# Nanobody substitutions against Pyramidobacter RsfS

The target is ribosomal silencing factor RsfS from Pyramidobacter.

Target sequence: MNENTHKIQEELVSALLDKRALDVLSMDVGAVTPLADGFIVASGNSDVHMSALVNAVTDCLDRLRADYRVEGAMSSQWTLIDAGDLVIHIFSVKAREFYKVERLWGDVPVQRYESRD

Starting nanobody, numbered sequentially: QVQLVETGGGLVQPGGSLRLSCTASGYSIDNYVMNWVRQAPGKGLEWLSGLSEDGDLTYYVDSVKGRFTISRDNAKNTLYLQMNSLQPDDTAVYFCAREEVSGLGSLMDYWGQGTQVTVSS

Computed backbone of the complex, before any changes:
Amino acid sequence: MNENTHKIQEELVSALLDKRALDVLSMDVGAVTPLADGFIVASGNSDVHMSALVNAVTDCLDRLRADYRVEGAMSSQWTLIDAGDLVIHIFSVKAREFYKVERLWGDVPVQRYESRD
Amino acid sequence: QVQLVETGGGLVQPGGSLRLSCTASGYSIDNYVMNWVRQAPGKGLEWLSGLSEDGDLTYYVDSVKGRFTISRDNAKNTLYLQMNSLQPDDTAVYFCAREEVSGLGSLMDYWGQGTQVTVSS
Repeated sequence: MNENTHKIQEELVSALLDKRALDVLSMDVGAVTPLADGFIVASGNSDVHMSALVNAVTDCLDRLRADYRVEGAMSSQWTLIDAGDLVIHIFSVKAREFYKVERLWGDVPVQRYESRD
Repeated sequence: QVQLVETGGGLVQPGGSLRLSCTASGYSIDNYVMNWVRQAPGKGLEWLSGLSEDGDLTYYVDSVKGRFTISRDNAKNTLYLQMNSLQPDDTAVYFCAREEVSGLGSLMDYWGQGTQVTVSS
């Protein structure tokens, strides 16, 4: 993961933590897929909280002038923000447990972040 | 190779019940998230319910919660949707769909042909 992408990832994680995202982690996936360098995964505890997290991420990406696309699963309990080198996943708490996305890449470097109270 | 076949649709009166079945072939149903989705006449697809790979977690859209129950029988490689208290608004073609989940999102990659459910007096 290059220095610029790592800096963008840190800003995105900080924005999520400032909005009290739950179970925030980052995954360094560049060695196992060509489609991204990193994933960020976070959970919200309500529809309103999830919307706030998505907005925090997109506001941060807008400020950094990064291109991105927002996609939602059919259930609307999982929002994906594809920023090219970084992919950000926002789940409800229930959907996070249901899909277990982080378990798909168990061999990659993972950093977990403590929530801000 | 991968095939999903829905059965159990039909005509039912309001307040009635139906159980839909979705028999999978070409893979083991307990290795994927399985879903029920419906499409009412002239409407888009509406996701209804999902069952996790290991089978212990279920999810329902609010409009069917408490009336519909998703389940499966791994020995028969079959997914079920028990539908109770059916109303005319439940009239639709009902599909089962396999969902492949990745770190880049999910995709319902295989669908059945659908089974018609008509709720009419």

All structures and outcomes here come from computation, and none from experiment.

## p.Tyr59Phe

Binder Tyr59, in CDR2, rests against target Gln77. How would binding shift with p.Tyr59Phe?

It is predicted to strengthen, and this mutant becomes the current lead. Phe59 keeps target Gln77 and adds Lys94, Ala95 and Phe98, while binder Val37 picks up target Met74. Shedding the hydroxyl probably lets the ring settle against the nonpolar parts of this target helix.

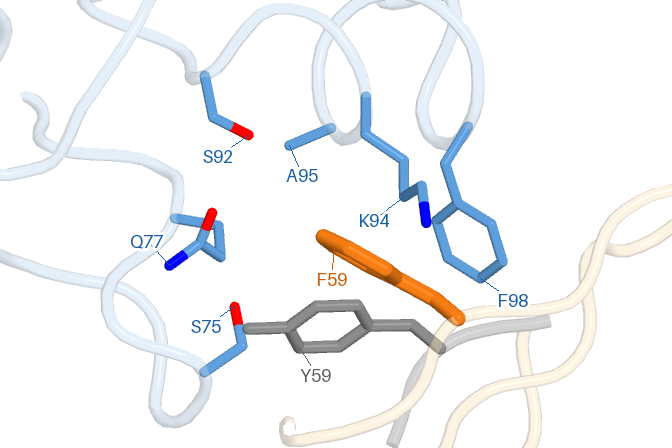
The p.Tyr59Phe site, with the old side chain in gray, the new one in orange and target residues, including Gln77, Lys94, Ala95 and Phe98, in blue. Here and below, any dashes link polar atoms that lie close in one sampled model; only those that persist from model to model count as bonds in the text.

## p.Leu51Tyr

Binder Leu51, in CDR2, only grazes target Phe98. Would the p.Leu51Tyr mutant be preferred over the current lead?

No, neither is predicted to bind better, so Leu51 stays. Tyrosine also just brushes Phe98, suggesting that this side chain has little part in the interface.

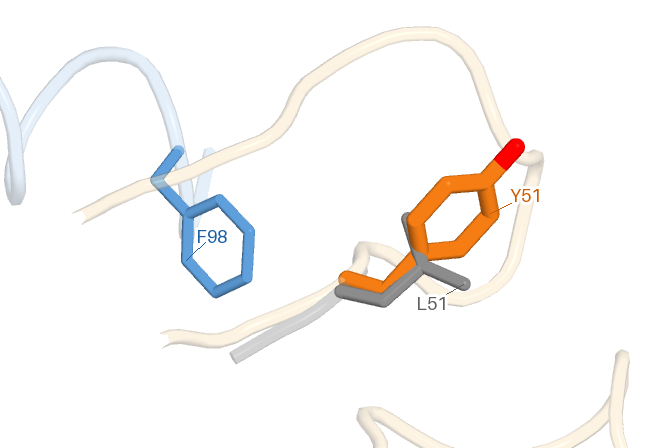
The p.Leu51Tyr site with target Phe98.

## p.Gly103Met

Binder Gly103, in CDR3, hydrogen-bonds through its backbone to target His89. Should I worry that p.Gly103Met might wreck binding?

No, it is expected to enhance binding, and Met103 joins the current lead. The backbone bond survives, and the new side chain lies against target Thr33, Phe39 and Trp105. Binder Val101 also gains contact with target Leu104. Flexible, hydrophobic methionine seems to fill space that glycine leaves empty.

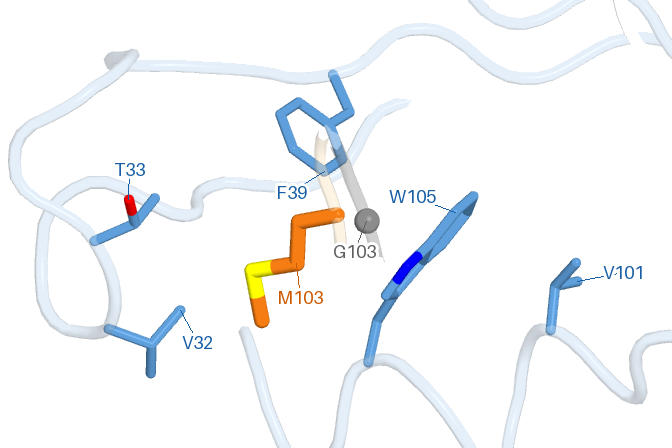
The p.Gly103Met site with target Val32, Thr33, Phe39, Val101 and Trp105.

## p.Ser52Asn

Binder Ser52, in CDR2, sits against target Phe98. What happens to binding with p.Ser52Asn?

Modelled binding strengthens, and the substitution is carried forward. Asn52 still touches Phe98 and now hydrogen-bonds to its backbone. The longer amide side chain probably reaches a partner that serine cannot.

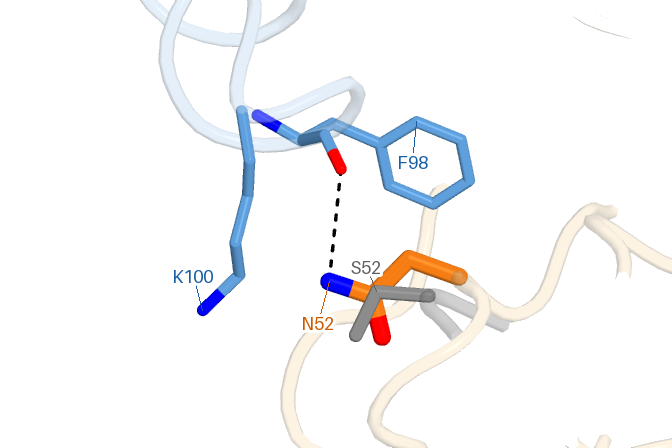
The p.Ser52Asn site with target Phe98 and Lys100.

## p.Ser106Asp

Binder Ser106, in CDR3, leans on target Trp78. Would p.Ser106Asp engage the target better than the current lead does?

No, the current lead is predicted to bind better and keeps Ser106. Asp106 still meets Trp78, and binder Met103 gains target Leu104 but loses Thr33. Binder Val37 and Trp111 both come away from target Met74. A charged group may be costly to shield from water beside the tryptophan ring, shifting the surrounding packing.

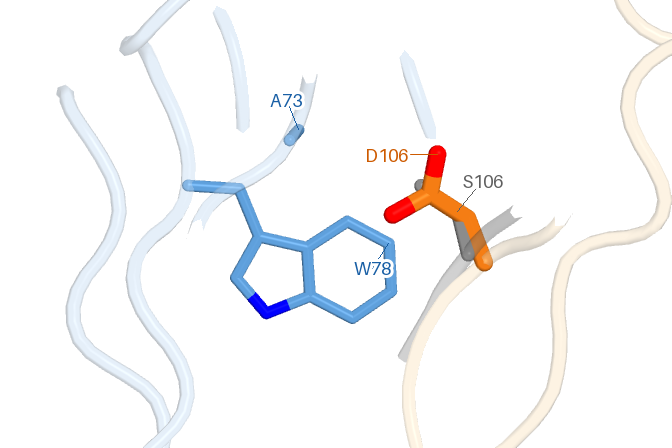
The p.Ser106Asp site with target Ala73 and Trp78.

## p.Thr58Phe

Binder Thr58, in CDR2, makes a backbone hydrogen bond to target Lys94. Is p.Thr58Phe a threat to binding?

No, it seems to leave predicted binding alone, and Thr58 is retained. Phe58 makes the same backbone bond, and its ring apparently finds nothing further to engage.

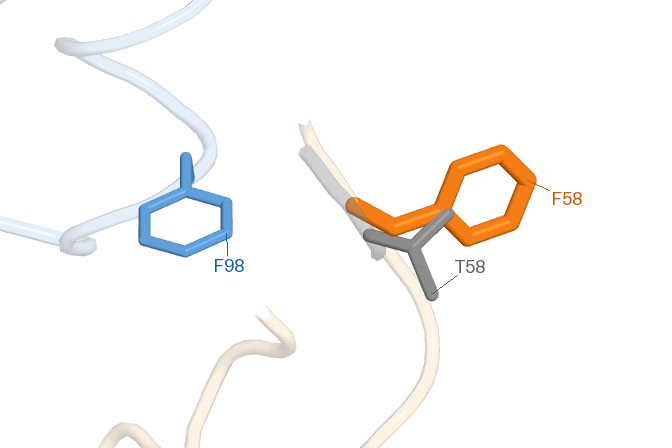
The p.Thr58Phe site with target Phe98.

## p.Thr58Ala

How would binding shift if p.Thr58Ala trimmed binder Thr58, whose backbone bonds to target Lys94?

It is not expected to shift, and the current lead stands. Ala58 preserves the hydrogen bond. A contact made by the main chain can plausibly tolerate both smaller and larger side chains.

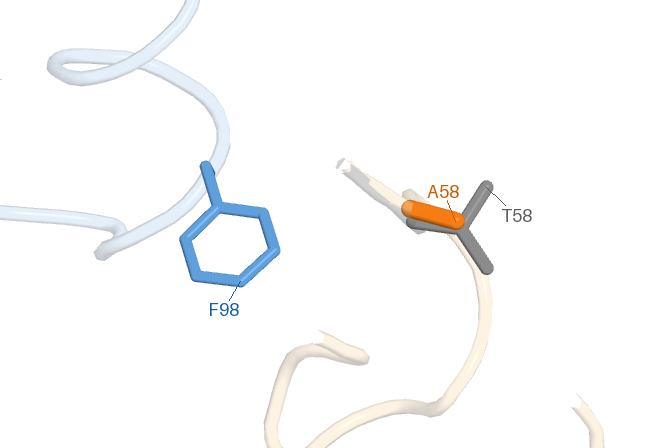
The p.Thr58Ala site with target Phe98.

## p.Phe59Tyr

Binder Phe59 contacts target Gln77, Lys94, Ala95 and Phe98. Would the reversion p.Phe59Tyr be preferred over the current lead?

No, computed binding is better with Phe59, which stays. Tyrosine holds on to Gln77, Lys94 and Phe98 but loses Ala95. This agrees with the earlier comparison and suggests that the polar hydroxyl suits the patch poorly.

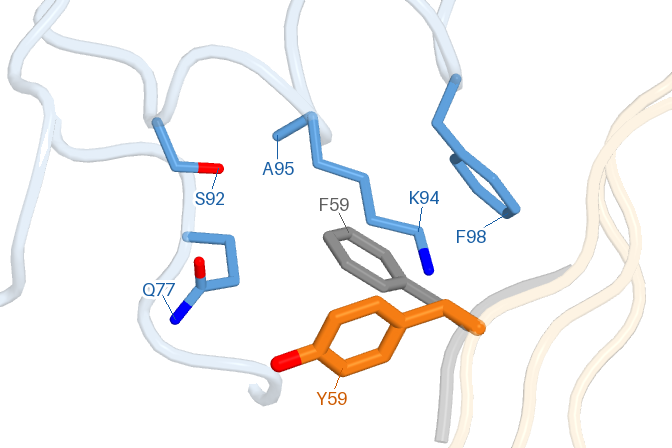
The p.Phe59Tyr site with target Gln77, Lys94, Ala95 and Phe98.

## p.Phe59Leu

The ring of binder Phe59 spans target Gln77 and the helical residues Lys94, Ala95 and Phe98. Should I be uneasy about p.Phe59Leu?

No, binding is predicted to improve, and Leu59 enters the current lead. Leucine gives up Gln77 while retaining Lys94, Ala95 and Phe98. A compact hydrophobic fit against the helix appears to matter more than an aromatic ring or contact with Gln77.

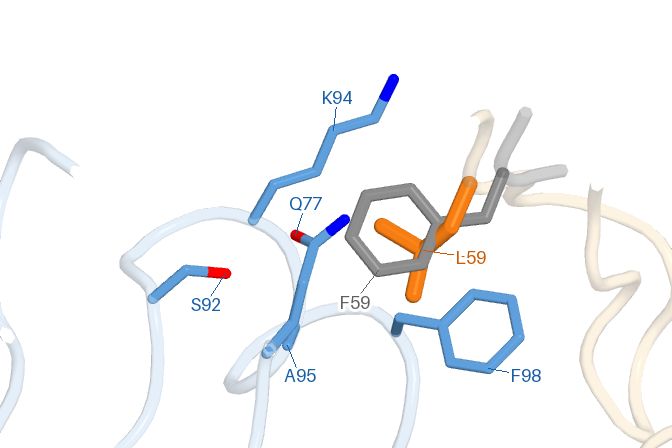
The p.Phe59Leu site with target Gln77, Lys94, Ala95 and Phe98.

## p.Asn52Arg

Binder Asn52 touches target Phe98 and hydrogen-bonds to its backbone. How does binding respond to p.Asn52Arg?

It weakens in the prediction, so Asn52 remains. Arginine bonds to the backbones of target Glu97 and Phe98, and binder Leu59 gains target Gln77. However, the new positive charge lies near target Lys100, binder Asp54 loses its salt bridges to target Lys100 and Arg103, and binder Val33 loses target Tyr99. Repulsion and the broken bridges likely outweigh the added hydrogen bonding.

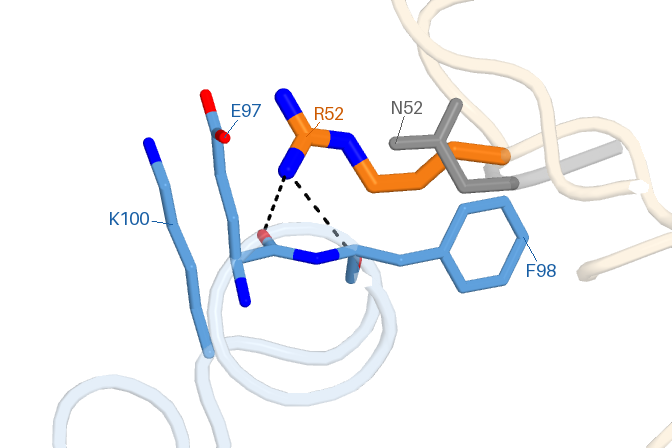
The p.Asn52Arg site with target Glu97, Phe98 and Lys100.

## p.Glu99Ile

Binder Glu99, in CDR3, lies against target Tyr99 and hydrogen-bonds to it. Is the p.Glu99Ile mutant preferable to the current lead?

No, the current lead is predicted to bind far better, and Glu99 is kept. The mutant cannot be placed reliably on the target, so its contacts are unknown. An isoleucine side chain cannot hydrogen-bond, which suggests that the polar link to Tyr99 is an important anchor.

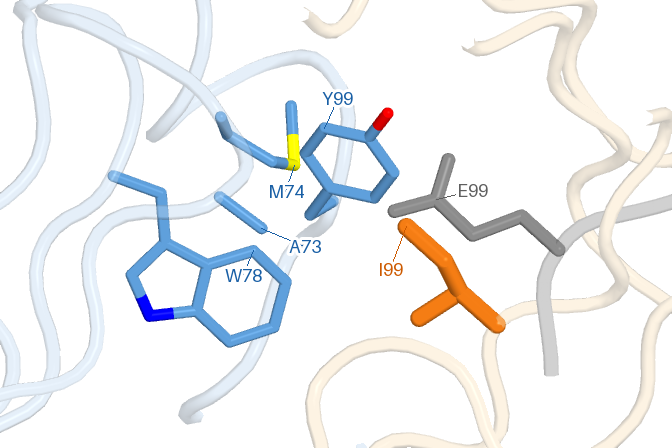
The p.Glu99Ile site with target Ala73, Met74, Trp78 and Tyr99.

## p.Val101Phe

Binder Val101, in CDR3, nestles among target Trp78, Tyr99 and Leu104. Is there reason to fear that p.Val101Phe harms binding?

Yes, binding is predicted to worsen, and the valine stays. Phenylalanine keeps those partners and reaches target Phe91, but binder Leu59 loses target Ala95 and binder Met103 loses target Thr33. The larger ring may act as a wedge, loosening the fit elsewhere.

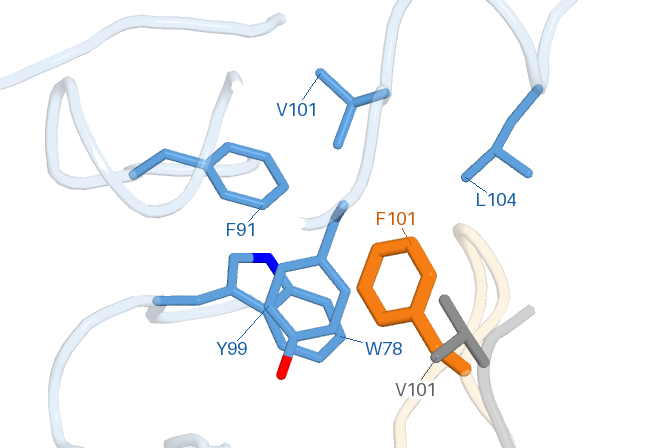
The p.Val101Phe site with target Trp78, Phe91, Tyr99 and Leu104.

## p.Gly50Asp

Binder Gly50, in CDR2, makes only glancing contact with target Phe98. What would p.Gly50Asp do to binding?

It is expected to weaken it, so the current lead keeps glycine. Asp50 presses on Phe98, while binder Asn52 loses its bond to that residue's backbone and binder Val33 loses target Tyr99. The added side chain probably intrudes on room that the target's ring needs.

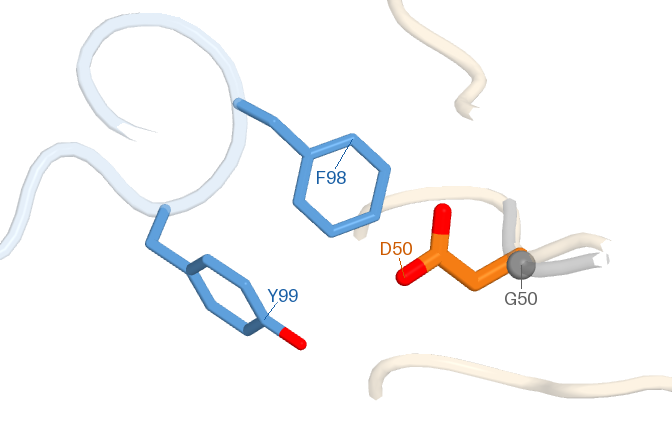
The p.Gly50Asp site with target Phe98 and Tyr99.

## p.Thr58Trp

In the current lead, binder Thr58 just skims target Phe98. Would p.Thr58Trp be the better choice for engaging the target?

No, modelled binding is about equal, and Thr58 stays. Even tryptophan only brushes target Lys94 and Phe98, consistent with a side chain that points largely away from the interface.

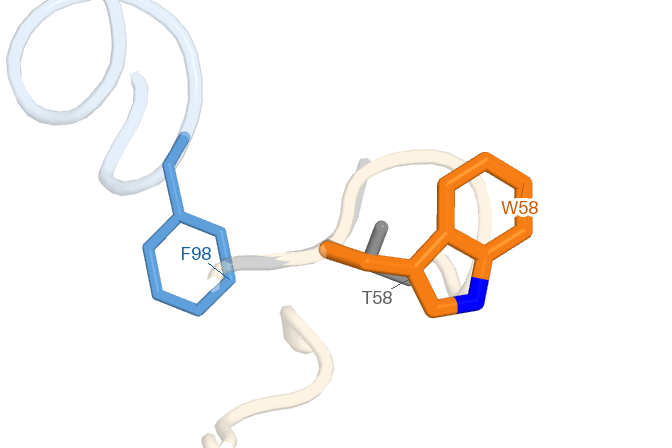
The p.Thr58Trp site with target Phe98.

## p.Val33Leu

Binder Val33, in CDR1, rests on target Phe98 and Tyr99. Should I be concerned about p.Val33Leu?

Yes, computed binding worsens, and Val33 is retained. Leucine touches the same aromatic residues, but binder Asn52 no longer bonds to the backbone of target Phe98. The longer side chain may nudge the two out of alignment.

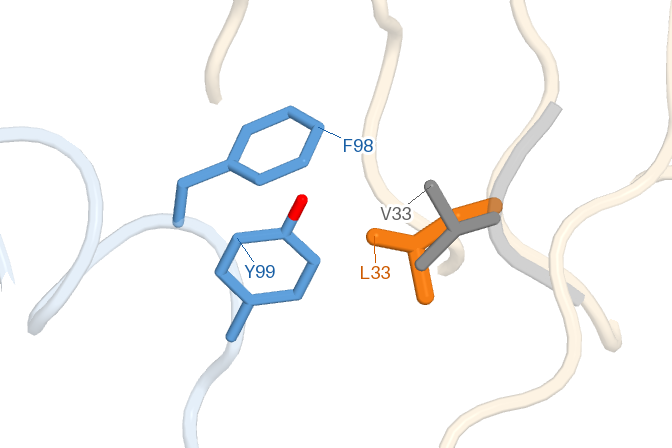
The p.Val33Leu site with target Phe98 and Tyr99.

## p.Gly50Val

Binder Gly50 scarcely reaches target Phe98. How would binding change if the binder took on p.Gly50Val?

It is predicted to weaken greatly, and Gly50 stays. Valine contacts Phe98, but binder Val33 loses target Tyr99, binder Asn52 loses its bond to the Phe98 backbone, and binder Asp54 loses its salt bridge to target Lys100. Since both a charged and a nonpolar side chain fare poorly here, crowding is the likely cause, perhaps aggravated by valine's branching close to the backbone.

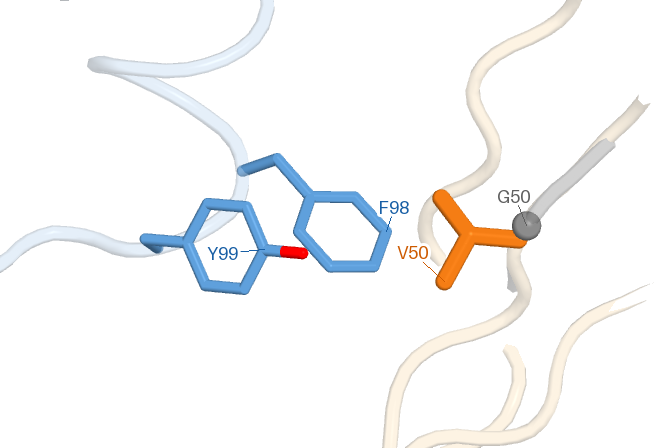
The p.Gly50Val site with target Phe98 and Tyr99.

## p.Ser52Asn, p.Tyr59Leu and p.Gly103Met together

Which design ranks highest overall?

It is the one carrying p.Ser52Asn, p.Tyr59Leu and p.Gly103Met. It is predicted to bind far better than the starting nanobody, and its interface is modelled with confidence.

Final sequence: QVQLVETGGGLVQPGGSLRLSCTASGYSIDNYVMNWVRQAPGKGLEWLSGLNEDGDLTLYVDSVKGRFTISRDNAKNTLYLQMNSLQPDDTAVYFCAREEVSMLGSLMDYWGQGTQVTVSS

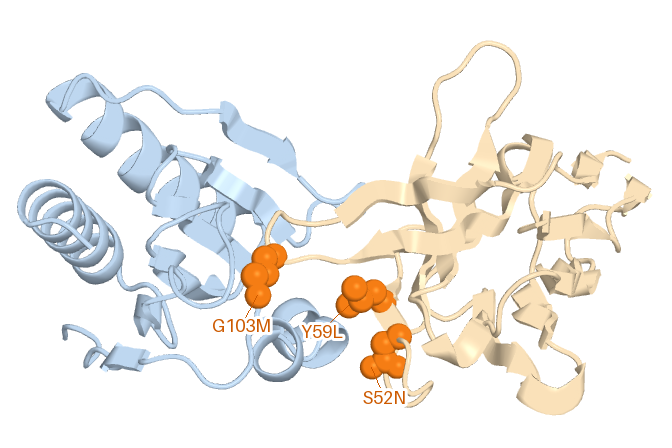
The whole final complex, with the target in pale blue, the binder in pale orange and the side chains that differ from the start as orange spheres.

## What does RsfS want from a binder?

The predictions favor a close fit around target Phe98 and Tyr99. On the binder, that means valine at 33, glycine at 50 to leave room, asparagine at 52 to bond to the Phe98 backbone, and glutamate at 99 to bond to Tyr99. Binder position 59 does best with a nonpolar side chain, leucine ranking above phenylalanine and phenylalanine above tyrosine.

In CDR3, they favor a compact valine at 101, a small neutral serine at 106, and methionine at 103 reaching target Thr33, Phe39 and Trp105. In the final model, binder Asp54 and Asp56 also pair with target Lys100, Asp54 with target Arg103 as well, and framework residues Val37, Leu45, Trp47 and Trp111 gather around target Met74, though no mutant tests these positions directly.

The predictions count most heavily against isoleucine at binder position 99 and valine at 50. They also disfavor aspartate at 50 or 106, arginine at 52 near target Lys100, and extra bulk at 33 or 101, while the substitutions tried at 51 and 58 make little difference. Added contacts appear to help when they leave the existing hydrogen bonds, salt bridges and packing in place.